How can a binder cover a patch of hydrophobic side chains while also satisfying the backbone groups and acidic residues around it? That is the problem posed by this site on a GIY-YIG domain-containing protein from Veillonella.

Target sequence: MSQFYTYMVECADGSLYTGWTVDLKQRVAAHNGEIPGGSKYTRTRRPVSLVWFTAFDRKQDAQSMEYQVKRMPREQKRALVAAFAKANPTLIDDILQGV

Starting nanobody: EVQLVESGGGLVQPGGSLRLSCAASGFTFNKFNEIHWVRRAPGKGEELVARIYLYNGNTYYADSVKGRFTISADISKNTAYLQMNSLRVEDTAVYYCARVFVGPPASLANSAFTHWGQGTLVTVSS

This is the structural model for those sequences.
Amino acid sequence: MSQFYTYMVECADGSLYTGWTVDLKQRVAAHNGEIPGGSKYTRTRRPVSLVWFTAFDRKQDAQSMEYQVKRMPREQKRALVAAFAKANPTLIDDILQGV
Amino acid sequence: EVQLVESGGGLVQPGGSLRLSCAASGFTFNKFNEIHWVRRAPGKGEELVARIYLYNGNTYYADSVKGRFTISADISKNTAYLQMNSLRVEDTAVYYCARVFVGPPASLANSAFTHWGQGTLVTVSS
Repeated sequence: MSQFYTYMVECADGSLYTGWTVDLKQRVAAHNGEIPGGSKYTRTRRPVSLVWFTAFDRKQDAQSMEYQVKRMPREQKRALVAAFAKANPTLIDDILQGV
Repeated sequence: EVQLVESGGGLVQPGGSLRLSCAASGFTFNKFNEIHWVRRAPGKGEELVARIYLYNGNTYYADSVKGRFTISADISKNTAYLQMNSLRVEDTAVYYCARVFVGPPASLANSAFTHWGQGTLVTVSS
């Protein structure tokens, strides 16, 4: 089973933060200060919400995708978020509820 | 090693039925996956036949197979299926299954998002 994710969170100021993780729920909790380990960028921009992700079987693929997404123009990142929400309307809620 | 293995193909008469299986090994199907069935007839391009979203069970079918084919998955058996009924000569093709991750941007899609099986031949002939 794949355990490697590339994701984006939307911060309170409307900015997007891209990362990778092995655990989406834990990582979002860390960004919001619910557990240790967030990022410097998101600590000053809470609350954050998960708005997009994809999954991989290999860590290096998740890291490569993170690098590529970070370099996307904001407009393209927003289009990706919108397309994800349209195709997968309940998936993020399902992930964050642990089901 | 990550693999998808199709089975259940063969020779069948028009009007007959076949059930294809797609068994995963080296990884487990989960709610972050789509399963696709794609066919390639001799001398023709690829056609997406059916797709299932594992997180909610939603399906898609090509117009050419609607009402005749049914895609399903059993996550506990790590297997997807294509039930093919009322087969026609035009359904003759090599059938492939694929596991596709949710979410990838189309402009950045690559083989890391899609794993393909090696295919199973379905021949519909009198």

All structures and binding effects here are computed, and none has been tested by experiment. Numbering is sequential along each chain, not by an antibody scheme, and residues are the binder's unless marked as the target's.

At the start, Phe32 in the CDR1 loop rests against target Tyr5, Phe53, Leu91 and Ile95, and Tyr55 in CDR2 meets target Asn88 and Leu91. CDR3 supplies a salt bridge, backbone hydrogen bonds and further packing. Each step modifies the baseline, the best design so far.

Problem: For the Asn30Met and Tyr55Val variant, which way does predicted binding move?

Solution: Downward. Asn30 has no steady contact to lose, but Tyr55 lies against target Asn88 and Leu91, which a short valine may fail to reach. The variant cannot be placed reliably, and neither substitution can be blamed alone.

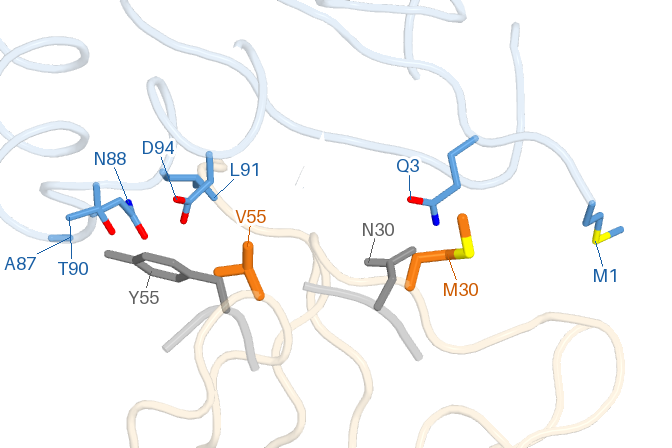
Tyr55Val and Asn30Met near target Gln3, Asn88 and Leu91, with old side chains gray, new ones orange and target residues blue. The close-ups each come from a single predicted structure, whose polar contacts are dashed; the text counts only contacts that most of the models share.

Problem: Evaluate Ala112Asn: better binder, worse binder, or equivalent?

Solution: Predicted to be about equivalent. Alanine packs against target Asp61, whereas asparagine only grazes it. Elsewhere, Phe27 gains contact with target Met1. The baseline stays.

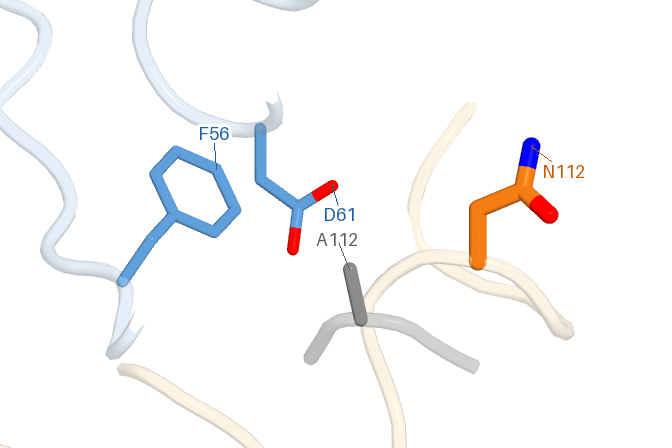
Ala112Asn beside target Phe56 and Asp61.

Problem: Is the Phe32Ile and Arg99Pro variant worth pursuing for binding?

Solution: No, it is predicted to bind worse. It removes both the ring in the hydrophobic patch around target Phe53 and the charge that pairs with target Asp57. Either loss could matter, and the modelled complex is too uncertain to separate them.

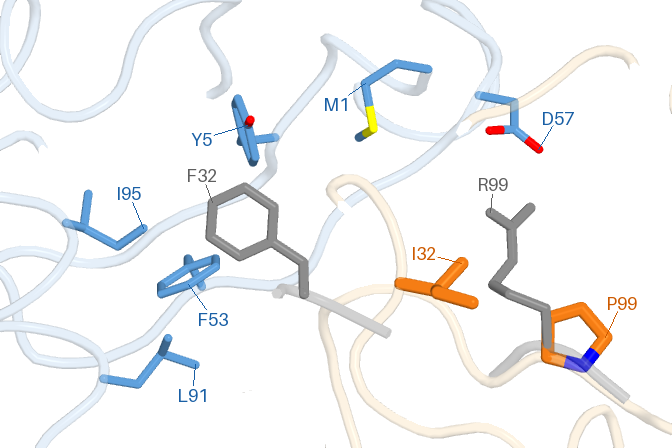
Phe32Ile and Arg99Pro laid onto the baseline pose, near target Tyr5, Phe53 and Asp57.

Problem: Would Tyr53Phe with Phe113Val strengthen the binder's grip?

Solution: No, predicted binding stays roughly where it was. Val113 gives up the phenylalanine's contacts with target Phe56 and Met65. Meanwhile, binder Phe53 settles against target Asn88, which tyrosine only brushes, and Tyr55 trades that same residue for a hydrogen bond to target Thr90. Gains may offset losses; neither substitution is kept.

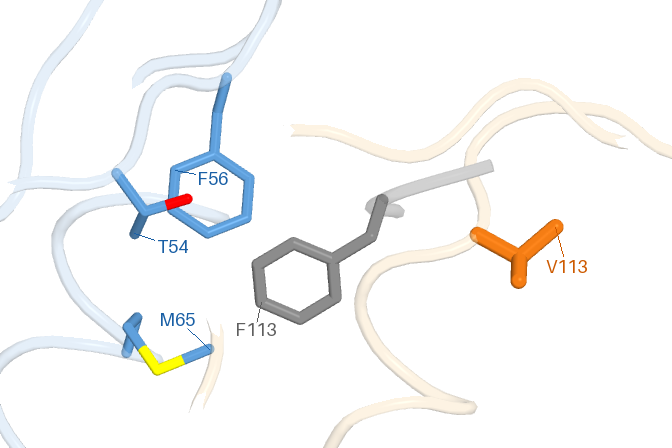
Phe113Val beside target Thr54, Phe56 and Met65.

Problem: In which direction, if any, does Arg99Pro alone shift binding?

Solution: Downward: predicted binding deteriorates, and no dependable pose emerges. Proline cannot replace the salt bridge to target Asp57, and it may also distort the base of CDR3. This substitution is thus harmful even without Phe32Ile.

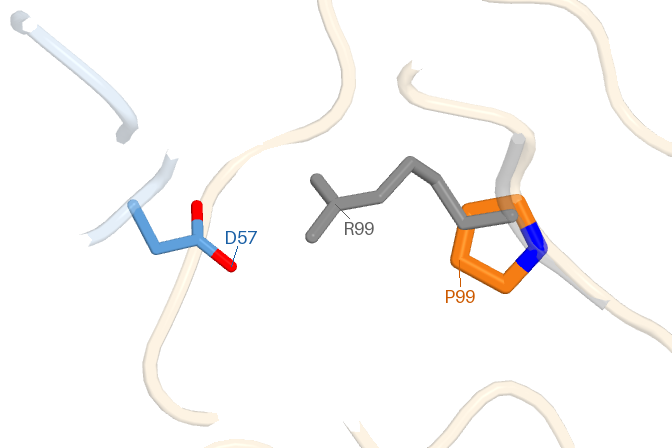
Arg99Pro laid onto the baseline pose, near target Asp57.

Problem: Does Phe101Ile with Ala112Tyr make a better, worse or equivalent binder?

Solution: A better one, by prediction, and both substitutions enter the baseline. Where alanine touches target Asp61, Tyr112 hydrogen-bonds to target Ser64 and packs against target Met65, a mixed surface suited to a ring bearing a hydroxyl. Ile101 keeps target Phe56 but loses target Ala55 and Asp57, while Asn30 gains a hydrogen bond to target Gln3. This step cannot divide the credit.

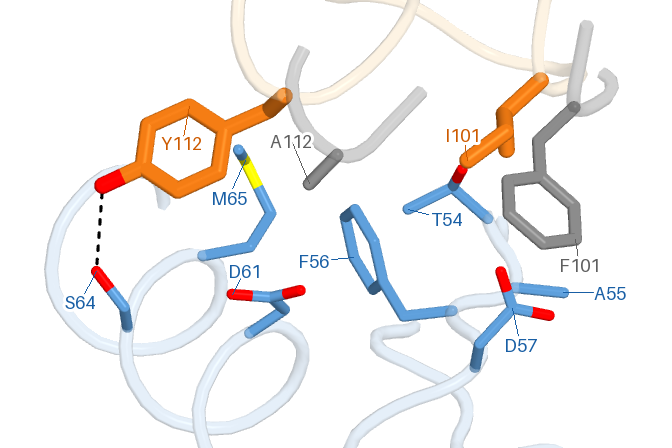
Phe101Ile and Ala112Tyr among target Phe56, Asp61, Ser64 and Met65.

Problem: Is Thr28Val with Tyr55Ile worth pursuing?

Solution: No, modelled binding is worse. Val28 retains little of threonine's contact with target Met1, although Ile55 still meets target Leu91. Asn30 loses its bond to target Gln3, and Pro105 replaces Tyr112 against target Met65. These scattered shifts point to no single cause.

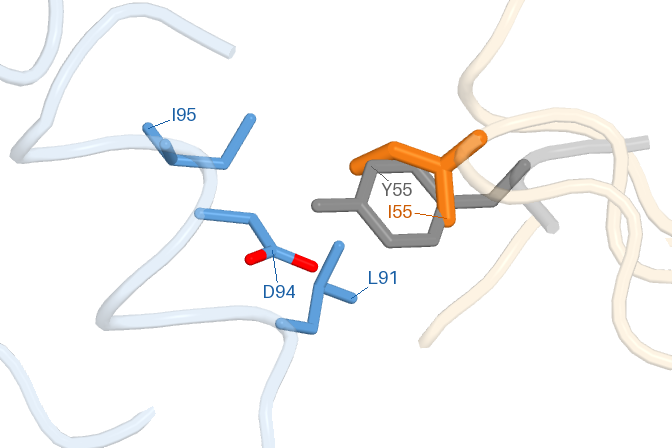
Tyr55Ile beside target Leu91, Asp94 and Ile95.

Problem: Would Phe27Ser with Ile101Trp tighten the hold on the target?

Solution: No, the predicted hold weakens. In the baseline, Phe27 skims target Asp57 and Ile101 rests on target Phe56. Tryptophan may be too bulky, or serine may leave CDR1 less supported, but the variant's placement is too doubtful to tell.

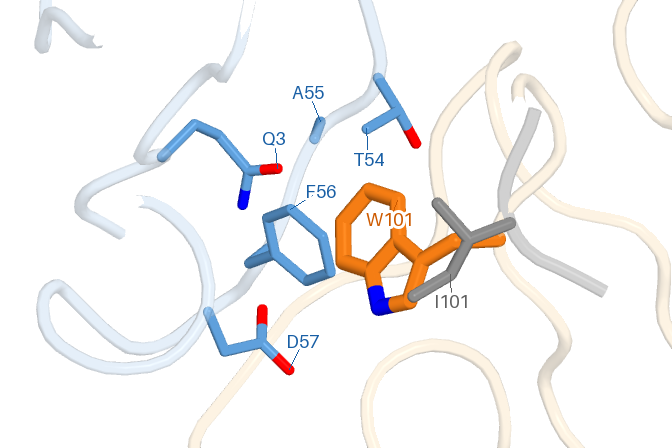
Ile101Trp near target Ala55, Phe56 and Asp57.

Problem: For Phe27Thr with Tyr55Ile, what is the direction of any change in binding?

Solution: Steeply downward in the prediction, with no trustworthy complex to inspect. Two aromatic rings go at once, one lightly touching target Asp57 and the other covering target Leu91. Every variant replacing Tyr55 has fared worse, though always with a second substitution.

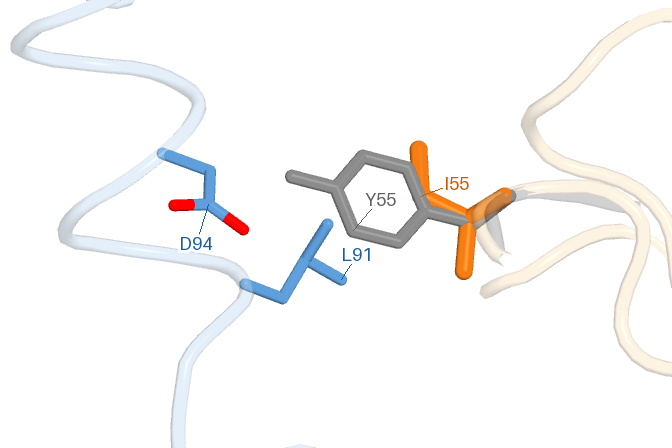
Tyr55Ile laid onto the baseline pose, near target Leu91 and Asp94.

Problem: Evaluate Gly103Tyr: better, worse, or equivalent?

Solution: Predicted to be far worse, with no clear binding arrangement. Gly103 makes a backbone hydrogen bond to Trp52 in a target strand. Such a close approach probably leaves little room for a large side chain, or needs a conformation that glycine adopts easily.

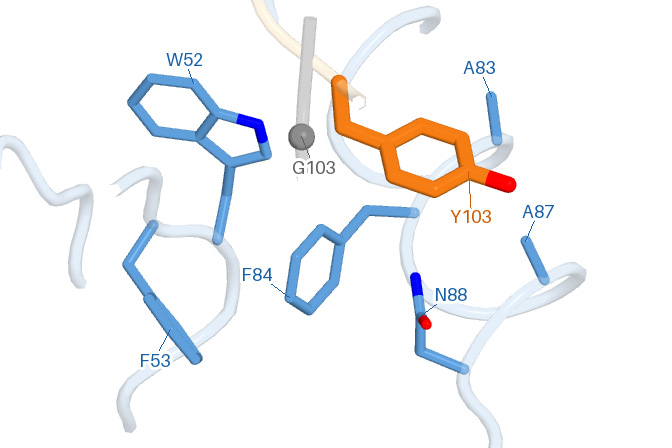
Gly103Tyr near target Trp52, Phe53 and Phe84.

Problem: Is Tyr53Ser worth pursuing?

Solution: Not for binding, which is computed to be essentially unchanged. Neither tyrosine nor serine holds a steady target contact here, so removing the ring appears to cost little. Tyrosine stays.

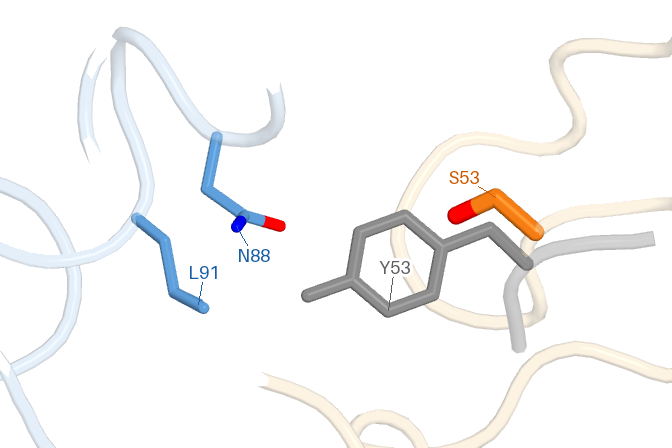
Tyr53Ser near target Asn88 and Leu91.

Problem: Would Phe32Thr strengthen the grip?

Solution: No, it is expected to weaken it. Phe32 spans target Tyr5, Phe53, Ala55 and Ile95, of which the small, polar threonine reaches only Phe53. Tyr112 also loses its contacts with target Ser64 and Met65. New packing by Ile101 and Pro105 apparently cannot compensate.

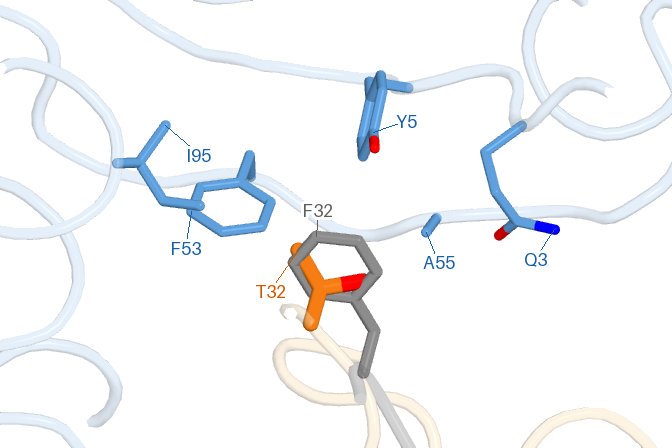
Phe32Thr among target Tyr5, Phe53, Ala55 and Ile95.

Problem: Which way, if at all, does Pro104Ile move binding?

Solution: Upward: predicted binding improves, and Ile104 joins the baseline. Proline scarcely reaches target Leu80, whereas isoleucine packs against target Phe56. Pro105 gains target Met65, Tyr112 exchanges target Ser64 and Met65 for a hydrogen bond to target Asp61, and Phe113 leaves target Thr54. Added hydrophobic contact and a less constrained backbone may both help.

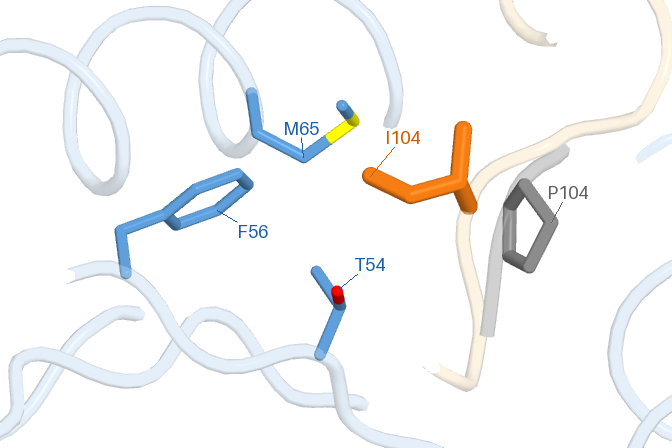
Pro104Ile beside target Thr54, Phe56 and Met65.

Problem: Is the Tyr53Asn variant a better, worse or equivalent binder?

Solution: About equivalent in the prediction, so it is not kept. Asparagine turns a glancing contact with target Asn88 into a hydrogen bond. That bond may merely replace ones that both groups would otherwise make with water.

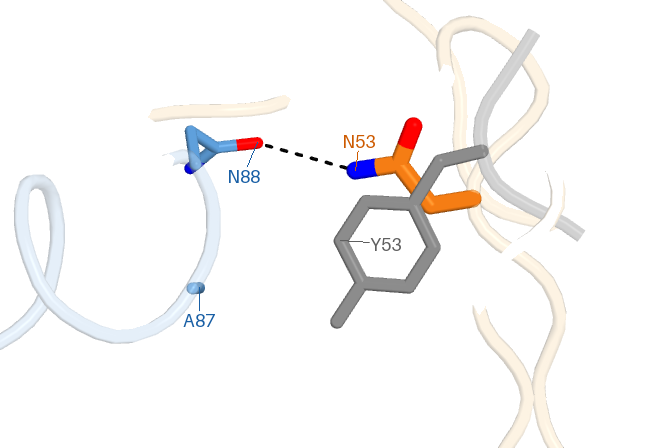
Tyr53Asn beside target Ala87 and Asn88.

Problem: Does Gly103Pro merit pursuing for binding?

Solution: No, it is predicted to bind far worse, and its position on the target is unresolved. Proline has no backbone NH and sharply restricts the chain, which likely disrupts the bond to target Trp52. As with tyrosine, glycine's small size or flexibility seems to be missed.

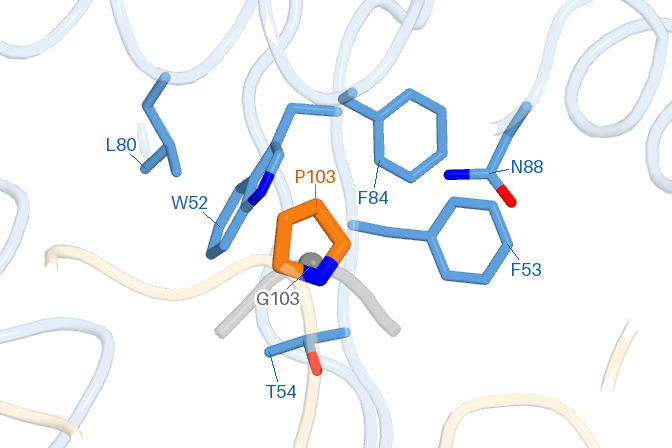
Gly103Pro near target Trp52, Phe53 and Thr54.

Problem: Would Ile101Phe strengthen how the binder grips the target?

Solution: Yes, predicted binding strengthens, and the substitution is kept. Isoleucine contacts only target Phe56, while the restored, broader ring also covers target Ala55 and Asp57. Arg99 regains its salt bridge, Tyr112 again hydrogen-bonds to target Ser64, and Phe113 packs against that serine. This suggests that Ala112Tyr drove the earlier paired gain, although the loop has changed since.

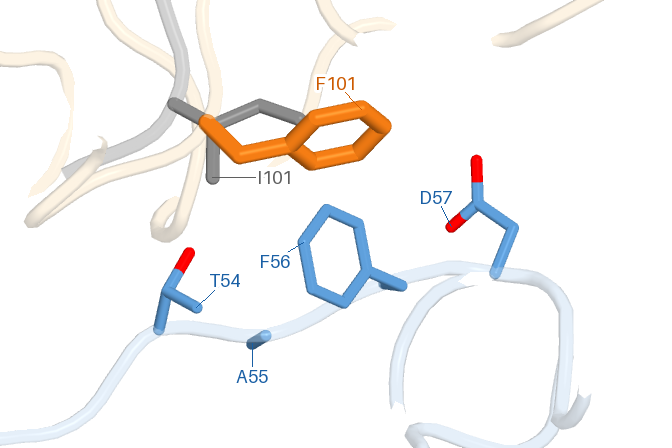
Ile101Phe beside target Ala55, Phe56 and Asp57.

The best design carries Pro104Ile and Ala112Tyr. It is predicted to bind far better than the start, with a confidently modelled interface.

Final sequence: EVQLVESGGGLVQPGGSLRLSCAASGFTFNKFNEIHWVRRAPGKGEELVARIYLYNGNTYYADSVKGRFTISADISKNTAYLQMNSLRVEDTAVYYCARVFVGIPASLANSYFTHWGQGTLVTVSS

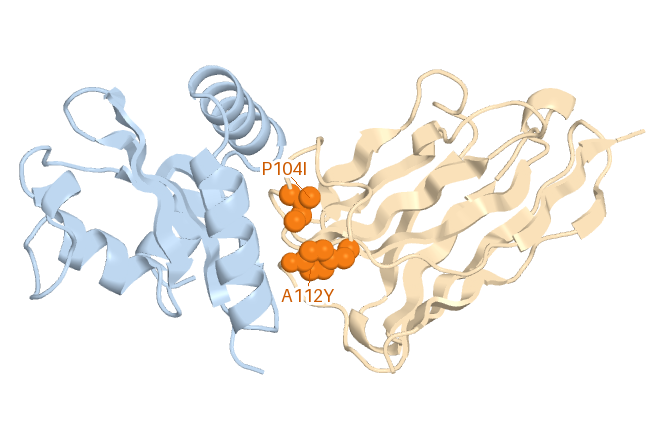
The whole complex, with the target pale blue, the binder pale orange, and the Pro104Ile and Ala112Tyr side chains as orange spheres.

The predictions favor a CDR3 whose backbone bonds to the target strand, Val102 to target Thr54 and Gly103 to target Trp52. Around it they favor hydrophobic side chains: Phe101 and Ile104 on target Phe56, with Pro105 and Leu108, both unvaried, on target Met65. Arg99 supplies a positive charge for target Asp57, and Tyr112 a hydrogen bond for target Ser64. Outside CDR3, they favor an aromatic Phe32 and, less certainly, Tyr55, which meets target Leu91 and Asp94 in the final model.

Position 53 tolerates varied side chains without evident gain, and Phe113 can give way to valine, at least alongside Tyr53Phe. The predictions argue against proline at 99, a small polar residue at 32 and, most strongly, bulk or rigidity in place of Gly103.